Fitting a nanobody to tail completion protein gp17

The nanobody covers a face of beta strands and neighboring loops on its target, tail completion protein gp17 from Alphaproteobacteria. On this surface, a patch of isoleucine, valine and leucine lies beside charged glutamates and arginines.

Target sequence: MNSEQGAAGALVSALVTVLREVAGLSQVSDGIPLQAGDAAAVIEAGPETDWGFKGGEGAEVRVAILVTCGGETPARARLLVERTRAAVATIGPDLAGWTLVGLTMLRSRVVREAGPKWIAVVEYRARMMRATVLG

Starting binder sequence: QVQLQESGGGLVQPGGSLRLSCAASGSFFSISNMGWYRQTPGNQRELVATITSGGSTNYADSLKGRFTISRENAENTVYLQMNSLKPEDTAIYYCKYFLTLLGLPLDEYWGQGTQVTVSS

The predicted pose of the binder on its target:
Amino acid sequence: MNSEQGAAGALVSALVTVLREVAGLSQVSDGIPLQAGDAAAVIEAGPETDWGFKGGEGAEVRVAILVTCGGETPARARLLVERTRAAVATIGPDLAGWTLVGLTMLRSRVVREAGPKWIAVVEYRARMMRATVLG
Amino acid sequence: QVQLQESGGGLVQPGGSLRLSCAASGSFFSISNMGWYRQTPGNQRELVATITSGGSTNYADSLKGRFTISRENAENTVYLQMNSLKPEDTAIYYCKYFLTLLGLPLDEYWGQGTQVTVSS
Repeated sequence: MNSEQGAAGALVSALVTVLREVAGLSQVSDGIPLQAGDAAAVIEAGPETDWGFKGGEGAEVRVAILVTCGGETPARARLLVERTRAAVATIGPDLAGWTLVGLTMLRSRVVREAGPKWIAVVEYRARMMRATVLG
Repeated sequence: QVQLQESGGGLVQPGGSLRLSCAASGSFFSISNMGWYRQTPGNQRELVATITSGGSTNYADSLKGRFTISRENAENTVYLQMNSLKPEDTAIYYCKYFLTLLGLPLDEYWGQGTQVTVSS
């Protein structure tokens, strides 16, 4: 089905693709799954907002990548975050008809969850543009 | 996907107390924000209380300190202690789970609600 894909959808699809190549991640999902296994990565996209661009469409998308894993310390979570960031740095520039103009990490944090488990949260801002297809 | 199950509602006399519980299934509870809202027929849902992942709380002004929200991350559960109940507190109470990204809401999820009825 060939349909217009929004910037957030294009971004999430690209993130799923590259994160599935990350050593040590066992699961990658778009949105919070009913159950996340050890070393799972979850992509949560925020709303698209207009990014003031003449000559076409511009969009700004906020996205979080959540990683959960076990361990007595946060060391494994930090390692998975570094691998995740390295993979994210490889996406683009062409994303399903959108051009990724900028991708900035805004924040990274690791928090303890119940038991010997950790959640890493890595937040990005993507700026994307697409040339006007119709007049 | 997050599923929320409320419990603890029921019929209580004015001046009485109830404790609502909301169990969340799914991962990532410890970074979630949680809330309680209530709704009477013909009206929009209104805020009762929220609690952030870090434990900071916010309450609707009209409740004047009668209600207390708390959370137990080990049990994936948020609570609402309701004291000094009044007939106007009669409503369906809904649990809300939501994430934020630098202050922007991302996903939010709602429970099915639990009825609280305060009458003599």

All structures and effects on binding are a prediction model's presumably reasonable guesses, and none has been measured. Residues are numbered sequentially along each chain, without an antibody scheme. Each variant is made from and compared with the running best, initially the starting design.

What does F28W+L101N, spanning the binder loops CDR1 and CDR3, do?

Result: The pair is predicted to impair binding severely. Binder F28 rests on target I32, V42, L66, T68 and I119, and binder L101 on target R62, V63 and E123, but the variant cannot be placed reliably. Either a crowded tryptophan or the loss of leucine's nonpolar surface could be responsible.

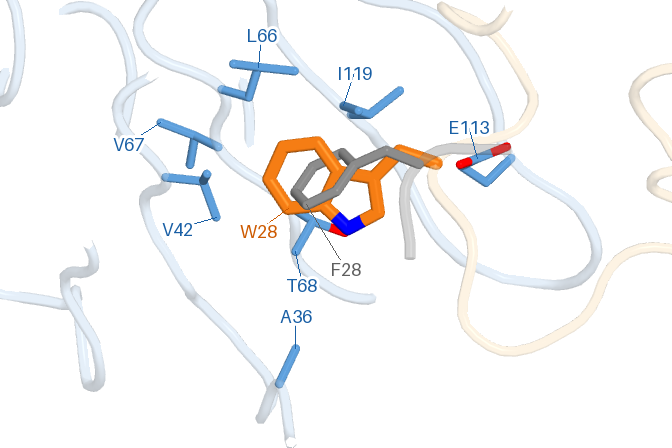
F28W near target V42, L66 and I119, with the old side chain gray, the new one orange and target residues blue. Dashes in these pictures mark polar contacts in a single prediction; the text follows the consensus of the predictions, so the two can differ.

How does F28L+S30G, within CDR1, fare?

Result: It is predicted to be tolerated, without gain, and is not kept. Binder L28 retains target I32, L66 and I119 but loses V42 and T68. The binder shifts, and both edited residues form backbone hydrogen bonds to target E113, which may offset the lost packing.

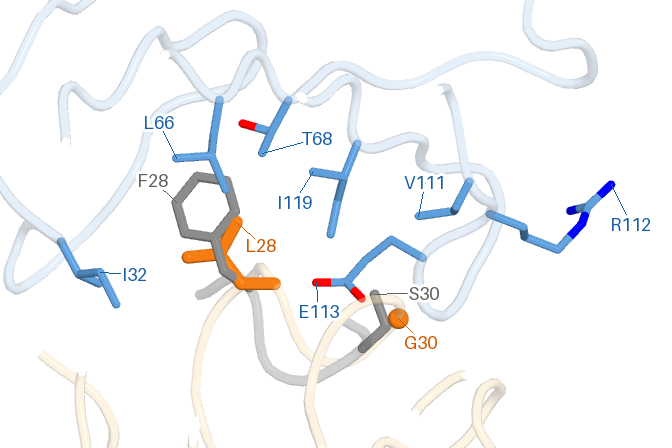
F28L+S30G with target I32, L66, E113 and I119.

What follows from L101K in CDR3?

Result: Lysine is predicted to be very damaging. The leucine lies against target R62, V63 and E123, whereas the variant has no dependable placement. A positive charge may be unwelcome so close to target R62.

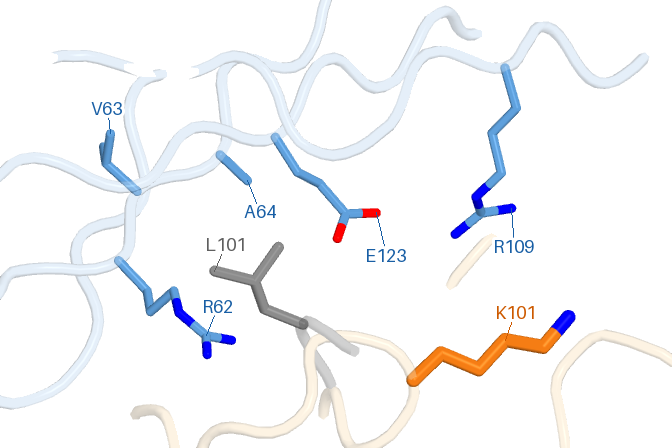
L101K laid onto the earlier pose, beside target R62, V63 and E123.

How does I31Y in CDR1 affect the design?

Result: It is predicted to impair binding greatly. Binder I31 sits among target L66, V111, I119 and V121, and no convincing complex emerges with tyrosine. Its long, hydroxyl-tipped ring probably fits this aliphatic patch poorly.

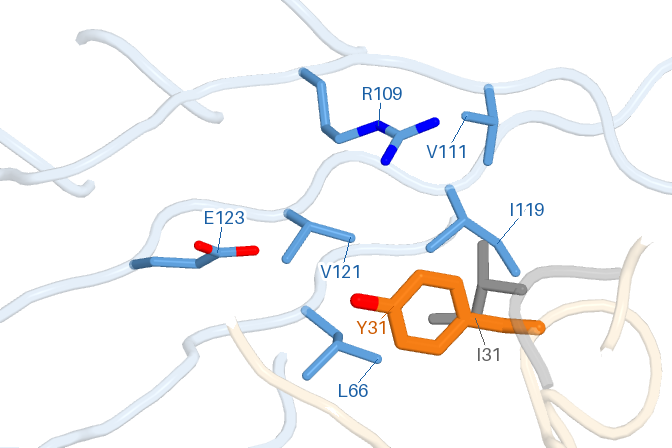
I31Y with target L66, V111, I119 and V121.

What about I31W?

Result: Tryptophan, too, is predicted to be highly damaging. Isoleucine's packing on the same patch again gives way to an uncertain pose. Together, the two aromatic variants suggest that space here is limited.

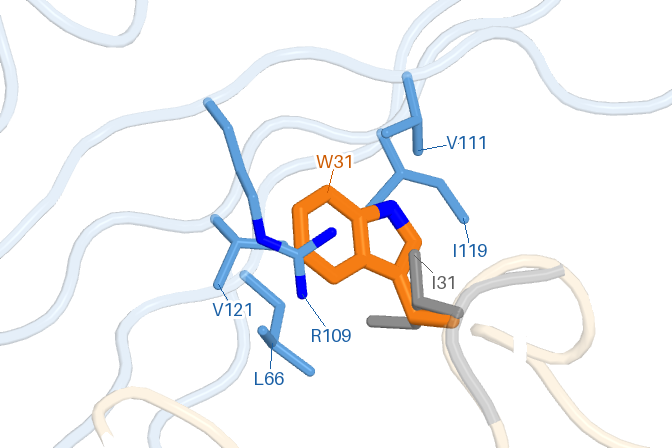
I31W laid onto the earlier pose, near target L66, V111 and V121.

What happens with S30D+L99F?

Result: The combination is predicted to impair binding sharply. Binder S30 grazes target V111, R112, E113 and I119, and binder L99 in CDR3 leans on target E44. With no trustworthy pose for the variant, repulsion between aspartate and target E113 and crowding by phenylalanine both remain possible causes.

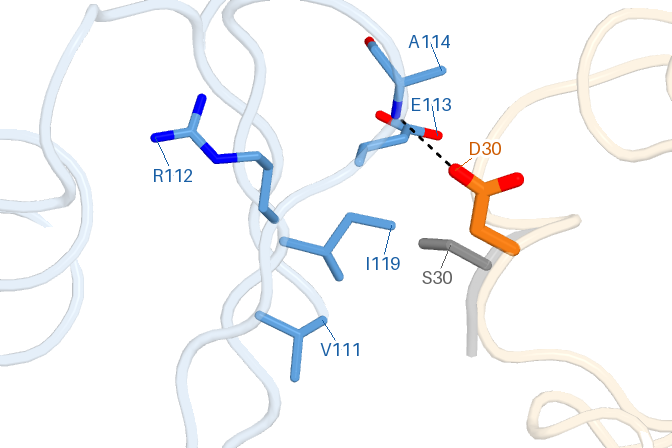
S30D beside target R112 and E113.

Does Y109H in CDR3 make a difference?

Result: It is predicted to leave binding about the same, so the starting design stays. Binder Y109 only brushes target I32, and histidine makes no lasting contact, so little appears to be at stake. Elsewhere, hydrogen bonds rearrange and some packing is lost.

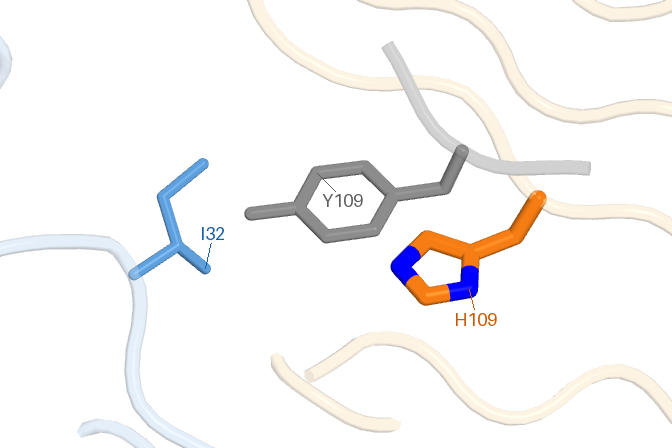
Y109H beside target I32.

What does I31L do?

Result: It is predicted to improve binding and becomes the running best. Leucine keeps target V111 and I119 while giving up L66 and V121. Binder S27 gains a hydrogen bond to the backbone of target A36, and binder L101 trades its partners for target E44 and A64. Leucine matches isoleucine in size but branches farther from the backbone, which may let the loops settle more comfortably.

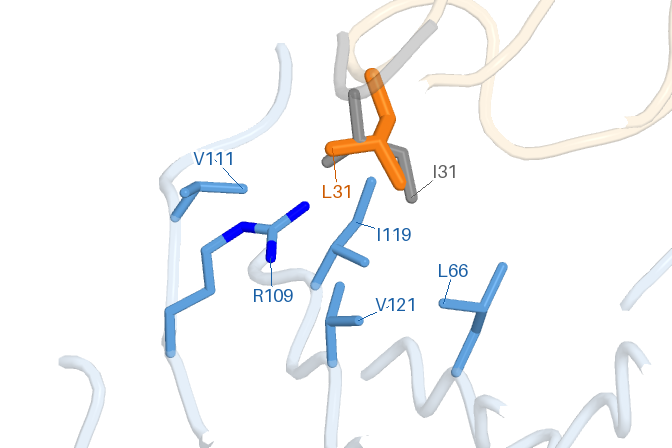
I31L with target L66, V111, I119 and V121.

How does D107S in CDR3 fare?

Result: In this design it is predicted to be damaging, and it is dropped. Binder D107 touches target I32 and lies near the like charge of target E44, whereas serine hydrogen bonds to that glutamate. This attractive local change does not explain the outcome. The cost may lie elsewhere, as binder L101 loses target E44 and A64, and binder L102 exchanges target R62 for R107.

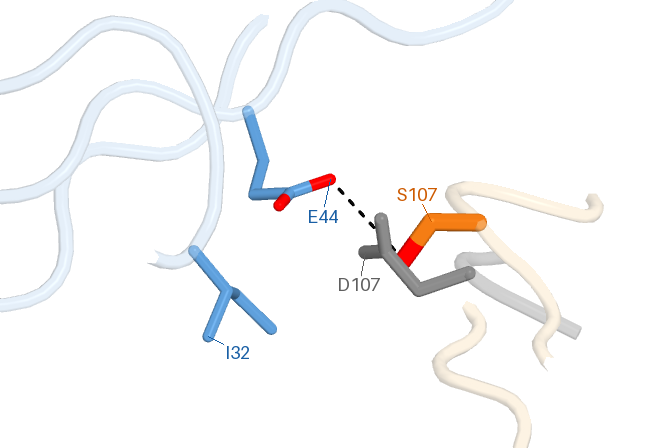
D107S with target I32 and E44.

What is the effect of L99V?

Result: Valine is predicted to impair binding. In the running best, binder L99 lightly touches target I32 and L66, while valine makes no consistent contact. The shorter side chain may lack the reach, or its branching next to the backbone may alter CDR3.

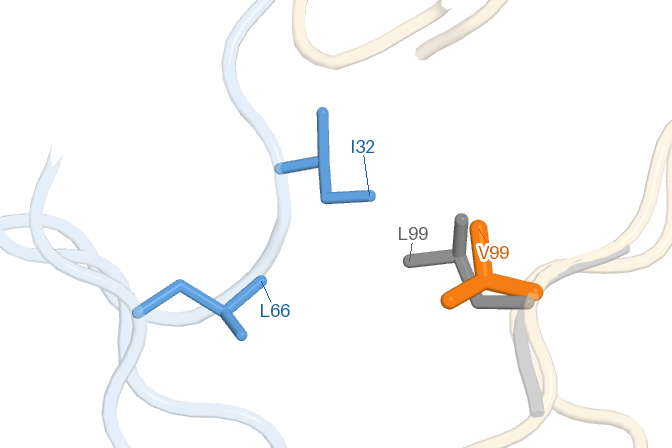
L99V near target I32 and L66.

What comes of S30H+D107S?

Result: Together they are predicted to be very damaging. Binder S30 and D107 rest against target E113 and I32, respectively, and the variant finds no reliable position. D107S alone costs less on this background, so the bulkier histidine probably adds to the harm.

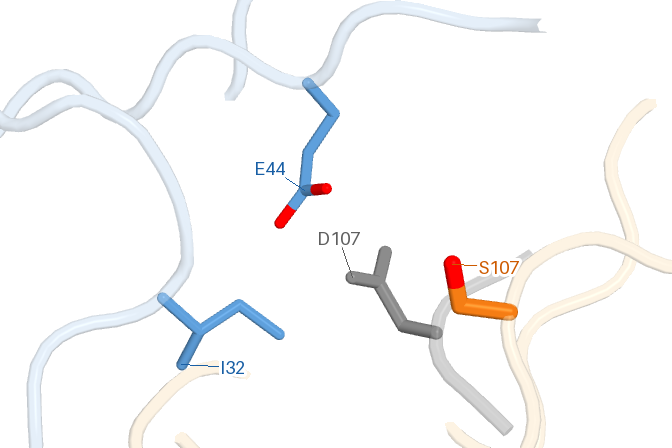
D107S laid onto the earlier pose, with target I32 and E44.

How does the binder respond to S30A+L106F?

Result: The pair is predicted to be advantageous and joins I31L in the running best. Binder L106 in CDR3 only skims target G46, whereas phenylalanine lies across E44, A45 and G46, where small side chains plausibly leave room for a flat ring. Binder A30 stays against target E113, and the backbones of binder F28, F29 and A30 all gain hydrogen bonds to it. Neither edit can be credited alone.

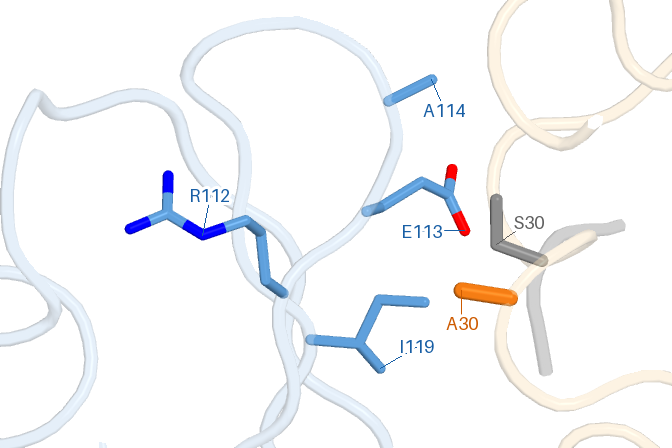
S30A with target R112, E113 and A114.

What does D107S do on this background?

Result: Now it is predicted to improve binding, and it is carried forward. As before, serine replaces a like-charge encounter with a hydrogen bond to target E44. Binder V2 and Q3 also gain packing on target I32 and L34, respectively, while other contacts shift. Perhaps the neighboring binder F106 steadies CDR3 enough for the new bond to pay off.

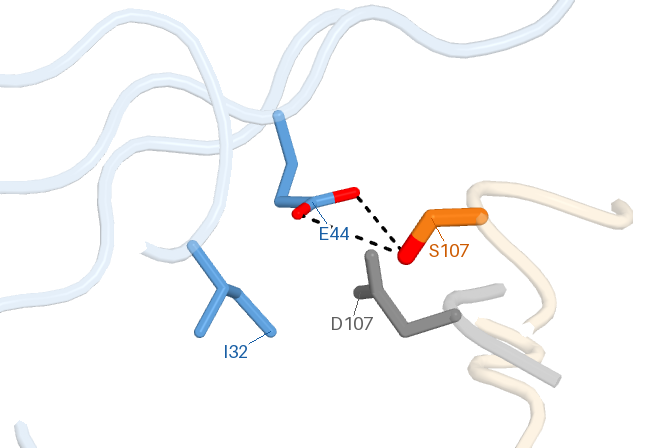
D107S beside target I32 and E44.

What happens with F28L+L99I?

Result: These edits are predicted to impair binding severely. Binder position 28 loses target V42 and T68, and both it and binder F29 lose their backbone bonds to target E113. Binder I99 leaves target E44 and just reaches I32. The earlier tolerance of F28L+S30G and the cost of L99V cast suspicion on beta branching at position 99, though this variant does not isolate it.

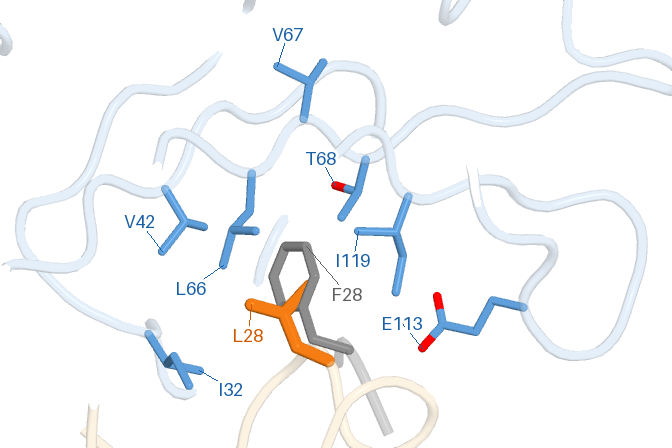
F28L with target I32, V42, T68 and E113.

How does L101H compare?

Result: Histidine is predicted to be tolerated but brings no advantage and is not kept. Binder L101 by now has only glancing contact with target A64, R109 and E123. Histidine settles against A64 and E123 and hydrogen bonds to target E44, while binder L99 loses that glutamate, so the changes may cancel.

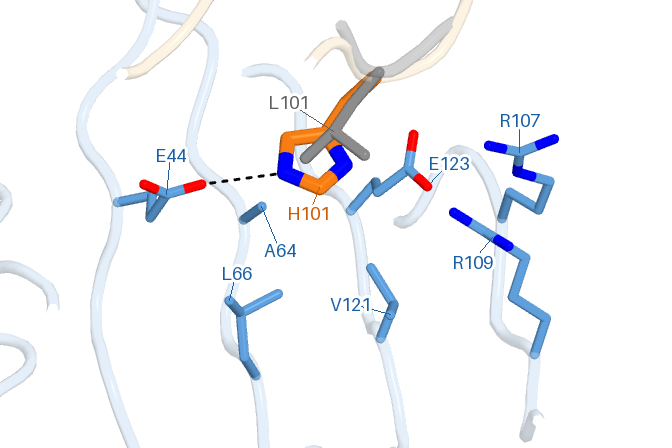
L101H with target E44, A64 and E123.

What does F29Q+Y97V, in CDR1 and CDR3, bring?

Result: It is predicted to be highly damaging. Binder position 29 keeps its backbone bond to target E113, but valine loses the contact that binder Y97 makes with target I32. That loss hardly explains so large an effect, and either aromatic residue may also support the binder's loops.

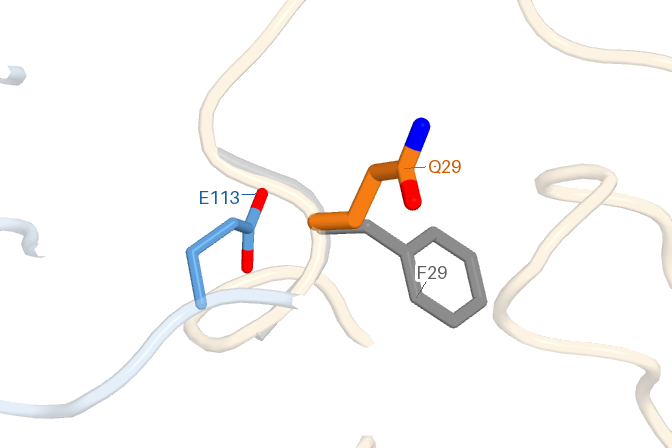
F29Q beside target E113.

What is the effect of F28V?

Result: Predicted binding is essentially unchanged, and phenylalanine stays. Valine holds target I32, L66 and I119, while losing V42, T68 and the backbone bond to E113. Covering the center of this nonpolar patch seems to matter more than having a ring.

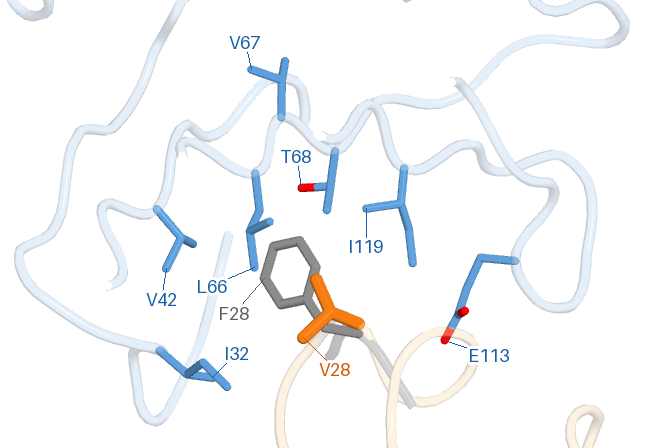
F28V with target I32, V42, L66 and I119.

How does S27V in CDR1 fare?

Result: It is predicted to improve binding and is kept. Serine and valine both merely graze target I32 and E113, so direct contacts offer little explanation. The effect may be indirect: binder Q1 moves its backbone hydrogen bonding from target I32 to P33 and L34, and binder L31 regains target V111, although binder Q3 and F28 lose some packing.

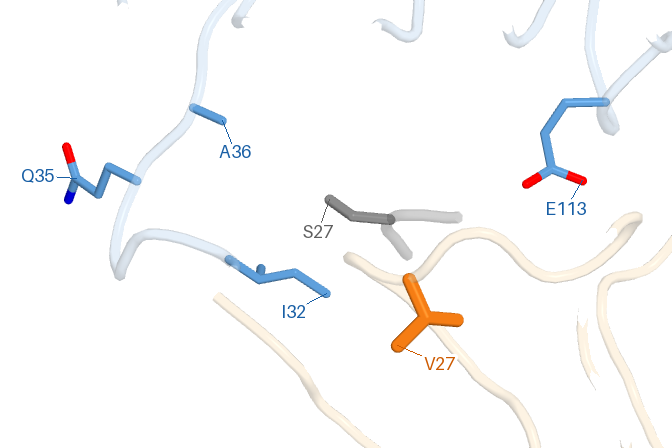
S27V near target I32, A36 and E113.

The overall best carries S27V+S30A+I31L+L106F+D107S. It has a confidently modelled interface, and together its edits are predicted to improve binding greatly over the start.

Final binder sequence: QVQLQESGGGLVQPGGSLRLSCAASGVFFALSNMGWYRQTPGNQRELVATITSGGSTNYADSLKGRFTISRENAENTVYLQMNSLKPEDTAIYYCKYFLTLLGLPFSEYWGQGTQVTVSS

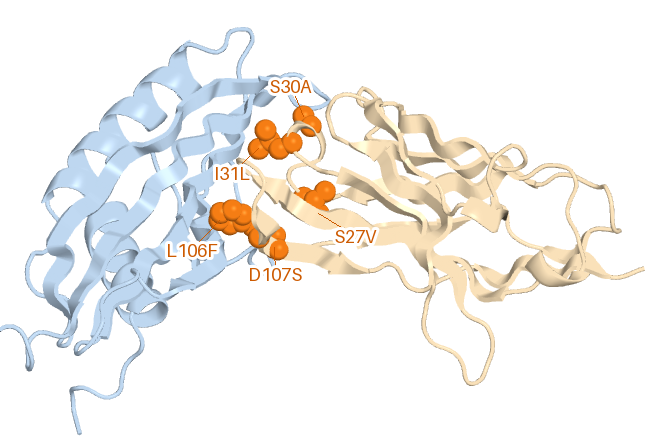
The final complex, with the target pale blue, the binder pale orange and side chains that differ from the start as orange spheres.

The predictions favor a binder that covers the target's aliphatic patch with nonpolar CDR1 side chains. Binder F28 meets target I32, V42, L66 and I119, though valine also serves, and binder L31 meets target V111, I119 and V121. Valine is favored at binder position 27, and a small residue suits position 30, where the loop backbone bonds to target E113. The binder's N terminus lies along the target loop from I32 to L34.

In CDR3, the favored design keeps leucine at position 99 and lays F106, introduced together with A30, across target E44 to P47. Binder L102 rests on target L106, R107 and E123, and binder L104 on target P47 and R62. Binder S107 hydrogen bonds to target E44, but is predicted to help only once S30A+L106F is present.

The predictions disfavor large aromatics at binder position 31, lysine at 101 and valine at 99. Less certainly, because the evidence comes from paired edits, they also argue against tryptophan at 28, aspartate or histidine at 30, isoleucine or phenylalanine at 99, asparagine at 101, and replacing both F29 and Y97.